A tryptophan in a surface loop is the landmark of this site on a peptidoglycan binding protein from Streptomycetaceae. Nearby lies a patch of aromatic and acidic side chains, and facing both is a helical minibinder of 68 residues.

Target sequence: MSRTMYDAVTVSNIPSDAEMVAGYVDGQFANMTEMTARFPQAVRVPIAVFASTDAGVVLDVEPGDAEVGQAPGWVQRRRQAGVDPTVYCDSGRWPQVLSAFDNAGVPQPHYWIAQWDGDATIPAGAVAKQFRTTDAWDKSVVADFWPGVDSAGQAPAGGGFAPFPGKSFFTAGRRSPVIAAMHERLVAVGCNRYKSNLDKDVWGSGDVASYRAWQEHLGFSGGDADGIPGSTSWDRLQVPNA

Starting binder: MSFKKNIQRLKDAGATPEEVQEFIDLFDAKFEAARNSPDIGQGMTYAVLSSMQDFKRILKIAEERNAQ

Computed backbone of the complex, before any changes:
Amino acid sequence: MSRTMYDAVTVSNIPSDAEMVAGYVDGQFANMTEMTARFPQAVRVPIAVFASTDAGVVLDVEPGDAEVGQAPGWVQRRRQAGVDPTVYCDSGRWPQVLSAFDNAGVPQPHYWIAQWDGDATIPAGAVAKQFRTTDAWDKSVVADFWPGVDSAGQAPAGGGFAPFPGKSFFTAGRRSPVIAAMHERLVAVGCNRYKSNLDKDVWGSGDVASYRAWQEHLGFSGGDADGIPGSTSWDRLQVPNA
Amino acid sequence: MSFKKNIQRLKDAGATPEEVQEFIDLFDAKFEAARNSPDIGQGMTYAVLSSMQDFKRILKIAEERNAQ
């Protein structure tokens, strides 16, 4: 027997009777709090879109999200955290992902394969196939048992990320655990421009320089990369709740 | 996954409804061609990469218009 799973950016687009849903724990479109609120009885599958995120059961390997070469490291960290992880990728990229794990010496994960041909048959070696995509939702066929999903507890509600606190929050000398969490994220994503590790929880010039580097990494420039957080860049940084 | 995210990214950047529909139409045509390919996996990868180029082109147009 097989199951149907939906995923979407906008949770309200998913059919109200869905029994299995996948949602994002991180990134611009993090929506697991809404998934939990709307589908409390469904199996809920948490997706990470950045390989630097220490959350999720599925890594989204696709252009603009996690890269093929990043997947083995993410899987290793998730396994160390007791998770049995899955990689999502398109069917054409799947051989490259298989090779990346072999070359890294990291045992293969489970696979959720996108091939939007309308055929609800799971390919050999996968636990799920995303076989239809629309502007509203994606639809997958899922095996009766998905290791790491059916053998694990449900993902925490909300995905655990701090909401954007507003631009006025980021004033010189502001002390907050949110700023400390932001600091660690900026370092983790390769945007470290701090000259000191003192007072990581106090907004200062190191935060401005490091956040500007993050904005530039996201493709912002000029006045849009001024080192002052906005909601779009904040949400993509995945600052955990402190 | 990226199809819906890219639609929303275009909307957030101020793409017109016509520009968003252009992206959707291009996406649909490329994935129709991919499902009819003799090598569906290769066709899928081509369609994904080509659709990302359409996204980047339309995104750039919308961003440049709204930066003025």
């Amino acid at each position: 027997m097989s199951r149907t799973m939906y995923d979407a950016v906008t949770v309200s687009n998913i059919p109200s009777d869905a029994e299995m849903v996948a949602g994002y724990v991180d990134g611009q479109f993090a929506n697991m709090t809404e998934m939990t609120a709307r589908f409390p009885q469904a199996v809920r599958v948490p997706i990470a879109v950045f390989a630097s995120t220490d959350a999720g059961v599925v890594l989204d390997v696709e252009p603009g999200d996690a890269e093929v070469g990043q997947a083995p490291g993410w899987v290793q960290r998730r396994r160390q955290a007791g998770v049995d992880p899955t990689v999502y990728c398109d069917s054409g990229r799947w051989p490259q992902v298989l090779s990346a794990f072999d070359n890294a010496g990291v045992p293969q994960p489970h696979y959720w394969i996108a091939q939007w041909d309308g055929d609800a048959t799971i390919p050999a070696g996968a636990v799920a196939k995303q076989f239809r995509t629309t502007d509203a939702w994606d639809k997958s066929v899922v095996a009766d048992f998905w290791p790491g999903v059916d053998s694990a507890g449900q993902a925490p509600a909300g995905g655990g990320f701090a909401p954007f606190p507003g631009k006025s929050f980021f004033t010189a000398g502001r002390r907050s655990p949110v700023i400390a969490a932001m600091h660690e994220r900026l370092v983790a994503v390769g945007c470290n421009r701090y000259k000191s590790n003192l007072d990581k929880d106090v907004w200062g010039s190191g935060d401005v320089a490091s956040y500007r580097a993050w904005q530039e990494h996201l493709g912002f420039s000029g006045g849009d990369a001024d080192g002052i957080p906005g909601s779009t860049s904040w949400d993509r940084l995945q600052v955990p709740n402190a | 996954m990226s199809f819906k995210k890219n639609i929303q990214r275009l909307k957030d950047a101020g793409a017109t409804p016509e520009e968003v529909q252009e992206f959707i139409d291009l996406f649909d045509a490329k994935f129709e061609a991919a499902r009819n390919s003799p090598d569906i996996g290769q066709g899928m990868t081509y369609a994904v990469l080509s659709s990302m180029q359409d996204f980047k082109r339309i995104l750039k147009i919308a961003e440049e218009r709204n930066a003025q």

None of these binders has been made or assayed; structures and outcomes alike are predictions.

That tryptophan, the target's Trp116, meets the binder's second and third helices, while the binder's N-terminus and first helix cover the aromatic and acidic patch. Each variant is built from, and compared with, the best design so far, called the template.

## Position 35

Problem: Evaluate arginine 35 to proline: better binder, worse binder, or equivalent?

Solution: A worse binder, by prediction, so the template stays. Arg35, in the second helix, hydrogen-bonds to the backbone of target Trp116 and rests against Asp117. Proline cannot donate that bond and tends to break helices. Either could explain the loss, though the variant cannot be placed reliably on the target.

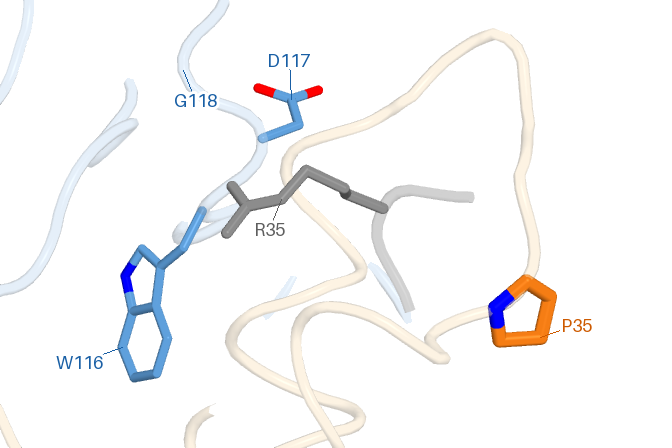
Arginine 35 (gray) to proline (orange), overlaid on the template's pose, with target Trp116, Asp117 and Gly118 in blue. Dashes in these pictures mark polar contacts in a single prediction; the text counts only contacts that most of the models share.

## Positions 4 and 49

Problem: Weaker or stronger: the binder with lysine 4 to leucine and leucine 49 to aspartate?

Solution: Predicted to be much stronger, and it becomes the template. In the first helix, Leu4 gives up lysine's salt bridge to target Asp138 and its contact with Ala8, but still lies against Asp135, Ala136 and Trp137. In the third helix, Asp49 forms a salt bridge with target Arg93, which leucine only grazes. That charge pair plausibly helps, but the two replacements cannot be credited separately.

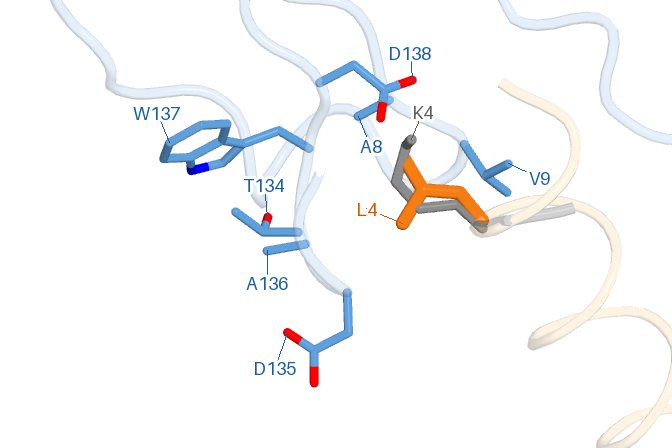
Lysine 4 to leucine, with target Ala8, Asp135, Trp137 and Asp138.

## Position 3

Problem: Would phenylalanine 3 to lysine make the binder better?

Solution: Probably not; predicted binding looks unchanged, and the template stands. Lys3, in the first helix, keeps the contact with target Thr134 and turns packing against Asp135 into a salt bridge. However, the binder's Ile7 leaves Asp135 and its Asp28 brings a like charge close, which may cancel the benefit.

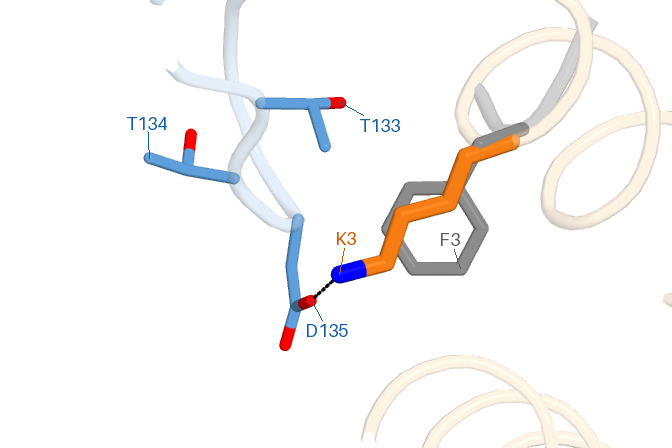
Phenylalanine 3 to lysine, beside target Thr133, Thr134 and Asp135.

## Positions 5 and 8

Problem: Evaluate lysine 5 to methionine with glutamine 8 to asparagine: better, worse, or equivalent?

Solution: Far worse in the prediction, and both are dropped. In the template's first helix, Lys5 lies along target Val9, Tyr24 and Phe29 and pairs with Asp60 and Asp65, while Gln8 touches Val9 and Phe29. The variant has no dependable pose. Removing a positive charge from this acidic patch is a likely cause, although the shorter asparagine may contribute.

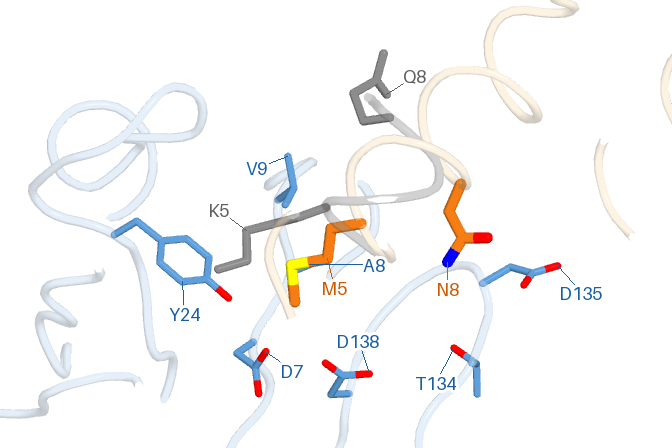
Lysine 5 to methionine and glutamine 8 to asparagine, with target Asp7, Val9 and Tyr24.

## Positions 31 and 44

Problem: Weaker or stronger: the binder with phenylalanine 31 to isoleucine and methionine 44 to aspartate?

Solution: Neither, as computed, so the template is unchanged. Ile31 in the second helix and Asp44 in the third both still touch target Trp116, but methionine's contact with Gln115 disappears. The binder's Met1 also loses its backbone hydrogen bond to target Tyr88. A level result could mean two harmless replacements or two opposing effects.

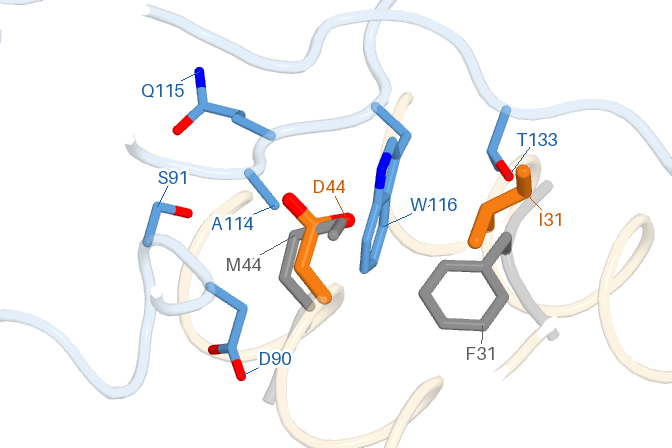
Phenylalanine 31 to isoleucine and methionine 44 to aspartate, around target Gln115 and Trp116.

## Positions 24 and 49

Problem: Would isoleucine 24 to threonine with aspartate 49 to isoleucine improve the binder?

Solution: Probably not; it looks far worse in the model and is set aside. Ile24, in the second helix, only brushes target Asp135, and threonine makes no lasting contact. Ile49 forfeits the salt bridge to target Arg93, and the binder's Gly41 and Thr45 lose hydrogen bonds to target Gly92 and Asp90. This suggests a loosened third helix, without excluding a cost from Thr24.

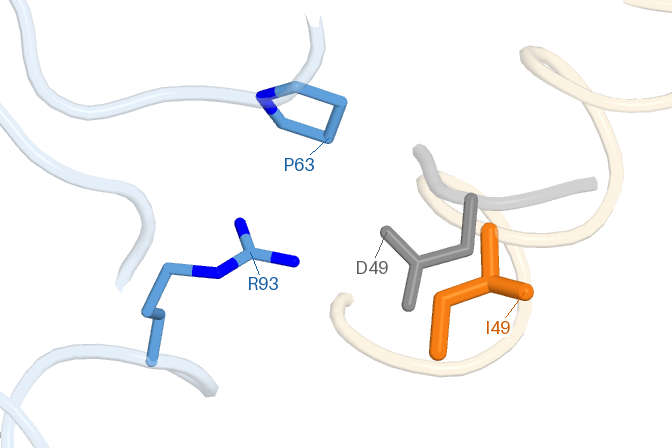
Aspartate 49 to isoleucine, near target Pro63 and Arg93.

## Position 44

Problem: Evaluate methionine 44 to aspartate alone: better, worse, or equivalent?

Solution: A far worse binder, by prediction, so Met44 stays. Aspartate hydrogen-bonds to target Ser91 but abandons methionine's packing against Gln115 and Trp116, and the binder's Phe27 also comes off that tryptophan. A short, charged side chain seems a poor substitute for a long, nonpolar one here. By inference, Ile31 compensates for this cost in the earlier pair.

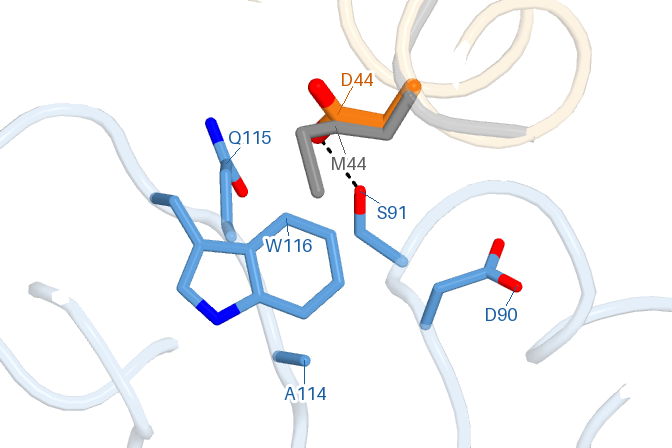
Methionine 44 to aspartate, with target Ser91, Gln115 and Trp116.

## Positions 2 and 3

Problem: Weaker or stronger: the binder with serine 2 to phenylalanine and phenylalanine 3 to lysine?

Solution: Stronger, as modelled, and this is the new template. At the start of the first helix, Phe2 loses serine's side-chain hydrogen bond to target Glu62 but keeps the backbone bond and the packing. Lys3 again pairs with target Asp135. The binder's Met1 trades a backbone bond to target Tyr88 for one to Asp7, and its Arg9 gains a salt bridge to target Asp65. Since Lys3 alone is neutral, the gain appears to need the replacement at position 2, alone or in combination.

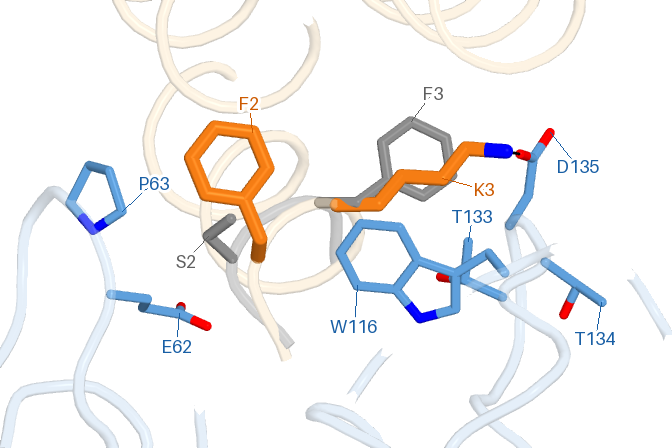
Serine 2 to phenylalanine and phenylalanine 3 to lysine, with target Glu62, Pro63, Thr134 and Asp135.

## Positions 31 and 49

Problem: Would phenylalanine 31 to tyrosine with aspartate 49 to alanine make the binder better?

Solution: Probably not; predicted binding is far worse, and neither is kept. Tyr31 only skims target Trp116, where phenylalanine packs, and Ala49 cannot pair with target Arg93. Both variants that remove Asp49 fare badly, which points to its salt bridge, though each carries a second replacement.

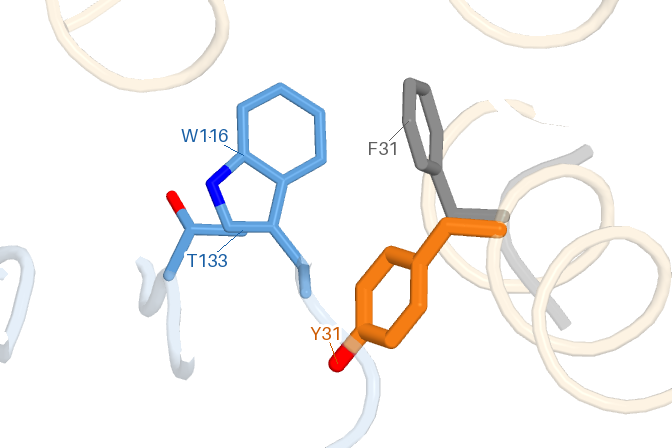
Phenylalanine 31 to tyrosine, beside target Trp116 and Thr133.

## Position 2

Problem: Evaluate phenylalanine 2 to tryptophan: better, worse, or equivalent?

Solution: Computed to be far worse, so Phe2 remains. Tryptophan settles against target Pro63, losing both the packing and the backbone hydrogen bond with Glu62. The binder's Met1 also loses its bond to target Asp7. The larger ring probably pulls the N-terminus out of position.

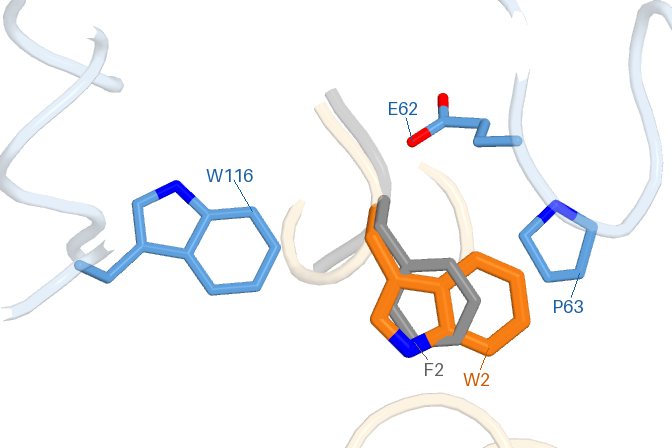
Phenylalanine 2 to tryptophan, with target Glu62, Pro63 and Trp116.

## Position 2 again

Problem: Weaker or stronger: the binder with phenylalanine 2 to valine?

Solution: Neither, by prediction, and the template holds. Valine no longer packs against target Glu62 but preserves the backbone hydrogen bond. The bond from binder Met1 to target Asp7 goes here too, so its loss alone is unlikely to explain the tryptophan result. The backbone link to Glu62 seems to matter more than an aromatic ring.

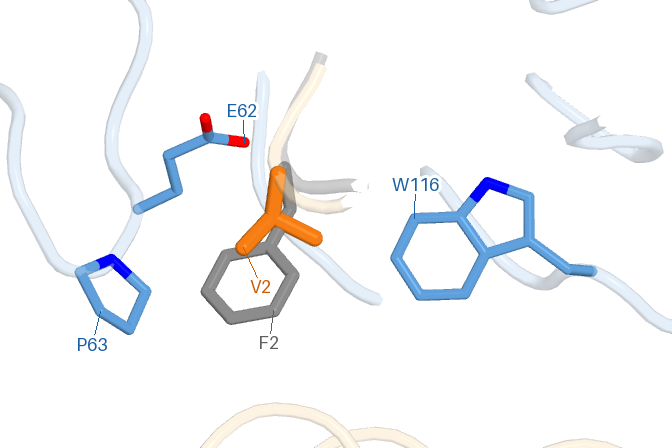
Phenylalanine 2 to valine, with target Glu62, Pro63 and Trp116.

## Position 41

Problem: Would glycine 41 to serine make the binder better?

Solution: Probably not; modelled binding looks unchanged, so glycine stays. This third-helix position keeps its backbone-to-backbone hydrogen bond with target Gly92, while serine adds contact with Ser91 and a hydrogen bond to Gln115. A new polar bond may only repay the cost of shedding water.

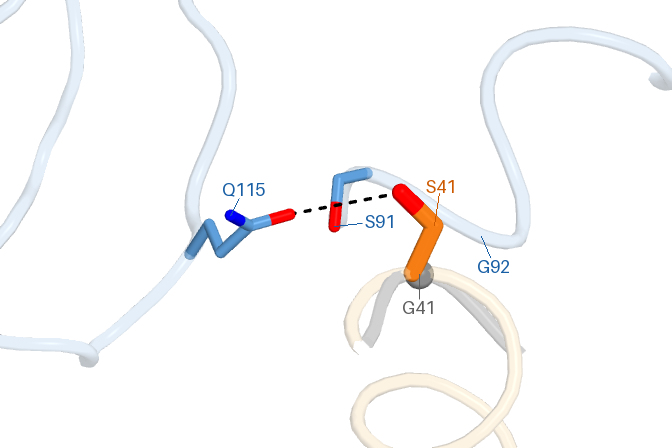
Glycine 41 to serine, among target Ser91, Gly92 and Gln115.

## Position 7

Problem: Evaluate isoleucine 7 to valine: better, worse, or equivalent?

Solution: Equivalent in the prediction, and not carried forward. Ile7, in the first helix, hardly reaches target Asp135, and the shorter valine has no consistent contact. The binder's Ile24 also slips off Asp135. Such glancing contacts between hydrocarbon and an acidic residue apparently contribute little.

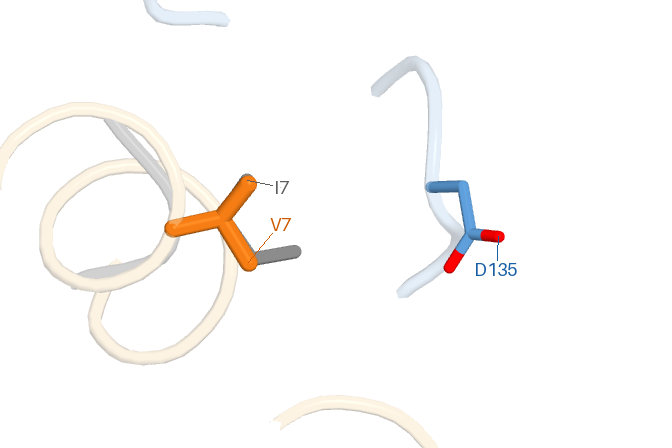
Isoleucine 7 to valine, near target Asp135.

## Position 4

Problem: Weaker or stronger: the binder with leucine 4 to glutamine?

Solution: Neither, as computed, so Leu4 stays. Glutamine retains leucine's contacts with target Ala8, Asp135, Ala136 and Trp137, adding hydrogen bonds to Asp138 and the backbone of Val9. Meanwhile the binder's Lys5 loses contact with target Tyr24. The shared packing may be what counts, with polar and nonpolar side chains both able to supply it.

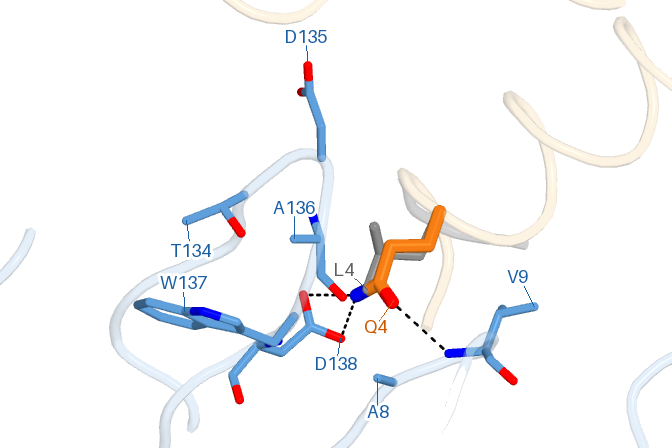
Leucine 4 to glutamine, with target Ala8, Val9, Trp137 and Asp138.

## Position 31

Problem: Would phenylalanine 31 to valine make the binder better?

Solution: Probably, yes; predicted binding improves, and the variant becomes the template. Both side chains rest on target Trp116, so the contacts alone do not explain the gain. A compact, branched side chain may fit the tryptophan more comfortably, consistent with the apparent compensation by isoleucine and the poor showing of the pair containing tyrosine.

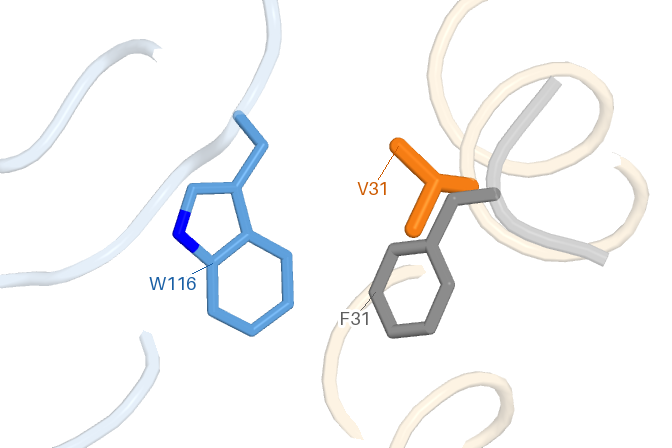
Phenylalanine 31 to valine, against target Trp116.

## What the target wants

This last variant is the best overall, predicted to bind far better than the start. It carries Phe2, Lys3, Leu4, Val31 and Asp49.

Final binder: MFKLKNIQRLKDAGATPEEVQEFIDLFDAKVEAARNSPDIGQGMTYAVDSSMQDFKRILKIAEERNAQ

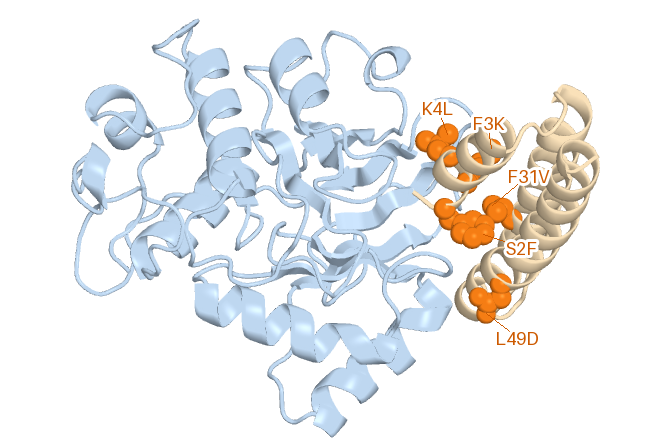
The final complex, with the target in pale blue, the binder in pale orange and side chains that differ from the start as orange spheres.

At the binder's N-terminus, the predictions favor Met1 nestled against target Tyr24, Ile47, Tyr88 and Trp112, although no variant replaces it, and a positive Lys5 among target Asp60, Glu62 and Asp65. Position 2 accepts phenylalanine or valine, both preserving the backbone bond to Glu62, and position 4 accepts leucine or glutamine.

Around target Trp116, they favor a small, branched hydrophobic residue at binder position 31, a long nonpolar one at 44, and arginine at 35. Opposite target Arg93, they favor a negative charge at 49, though that evidence comes only from paired replacements.

Extra hydrogen bonds at positions 4 and 41 bring no expected gain. The predictions argue against tryptophan at 2, proline at 35, aspartate at 44 while phenylalanine occupies 31, and, less certainly, removing the charge at 5 or 49.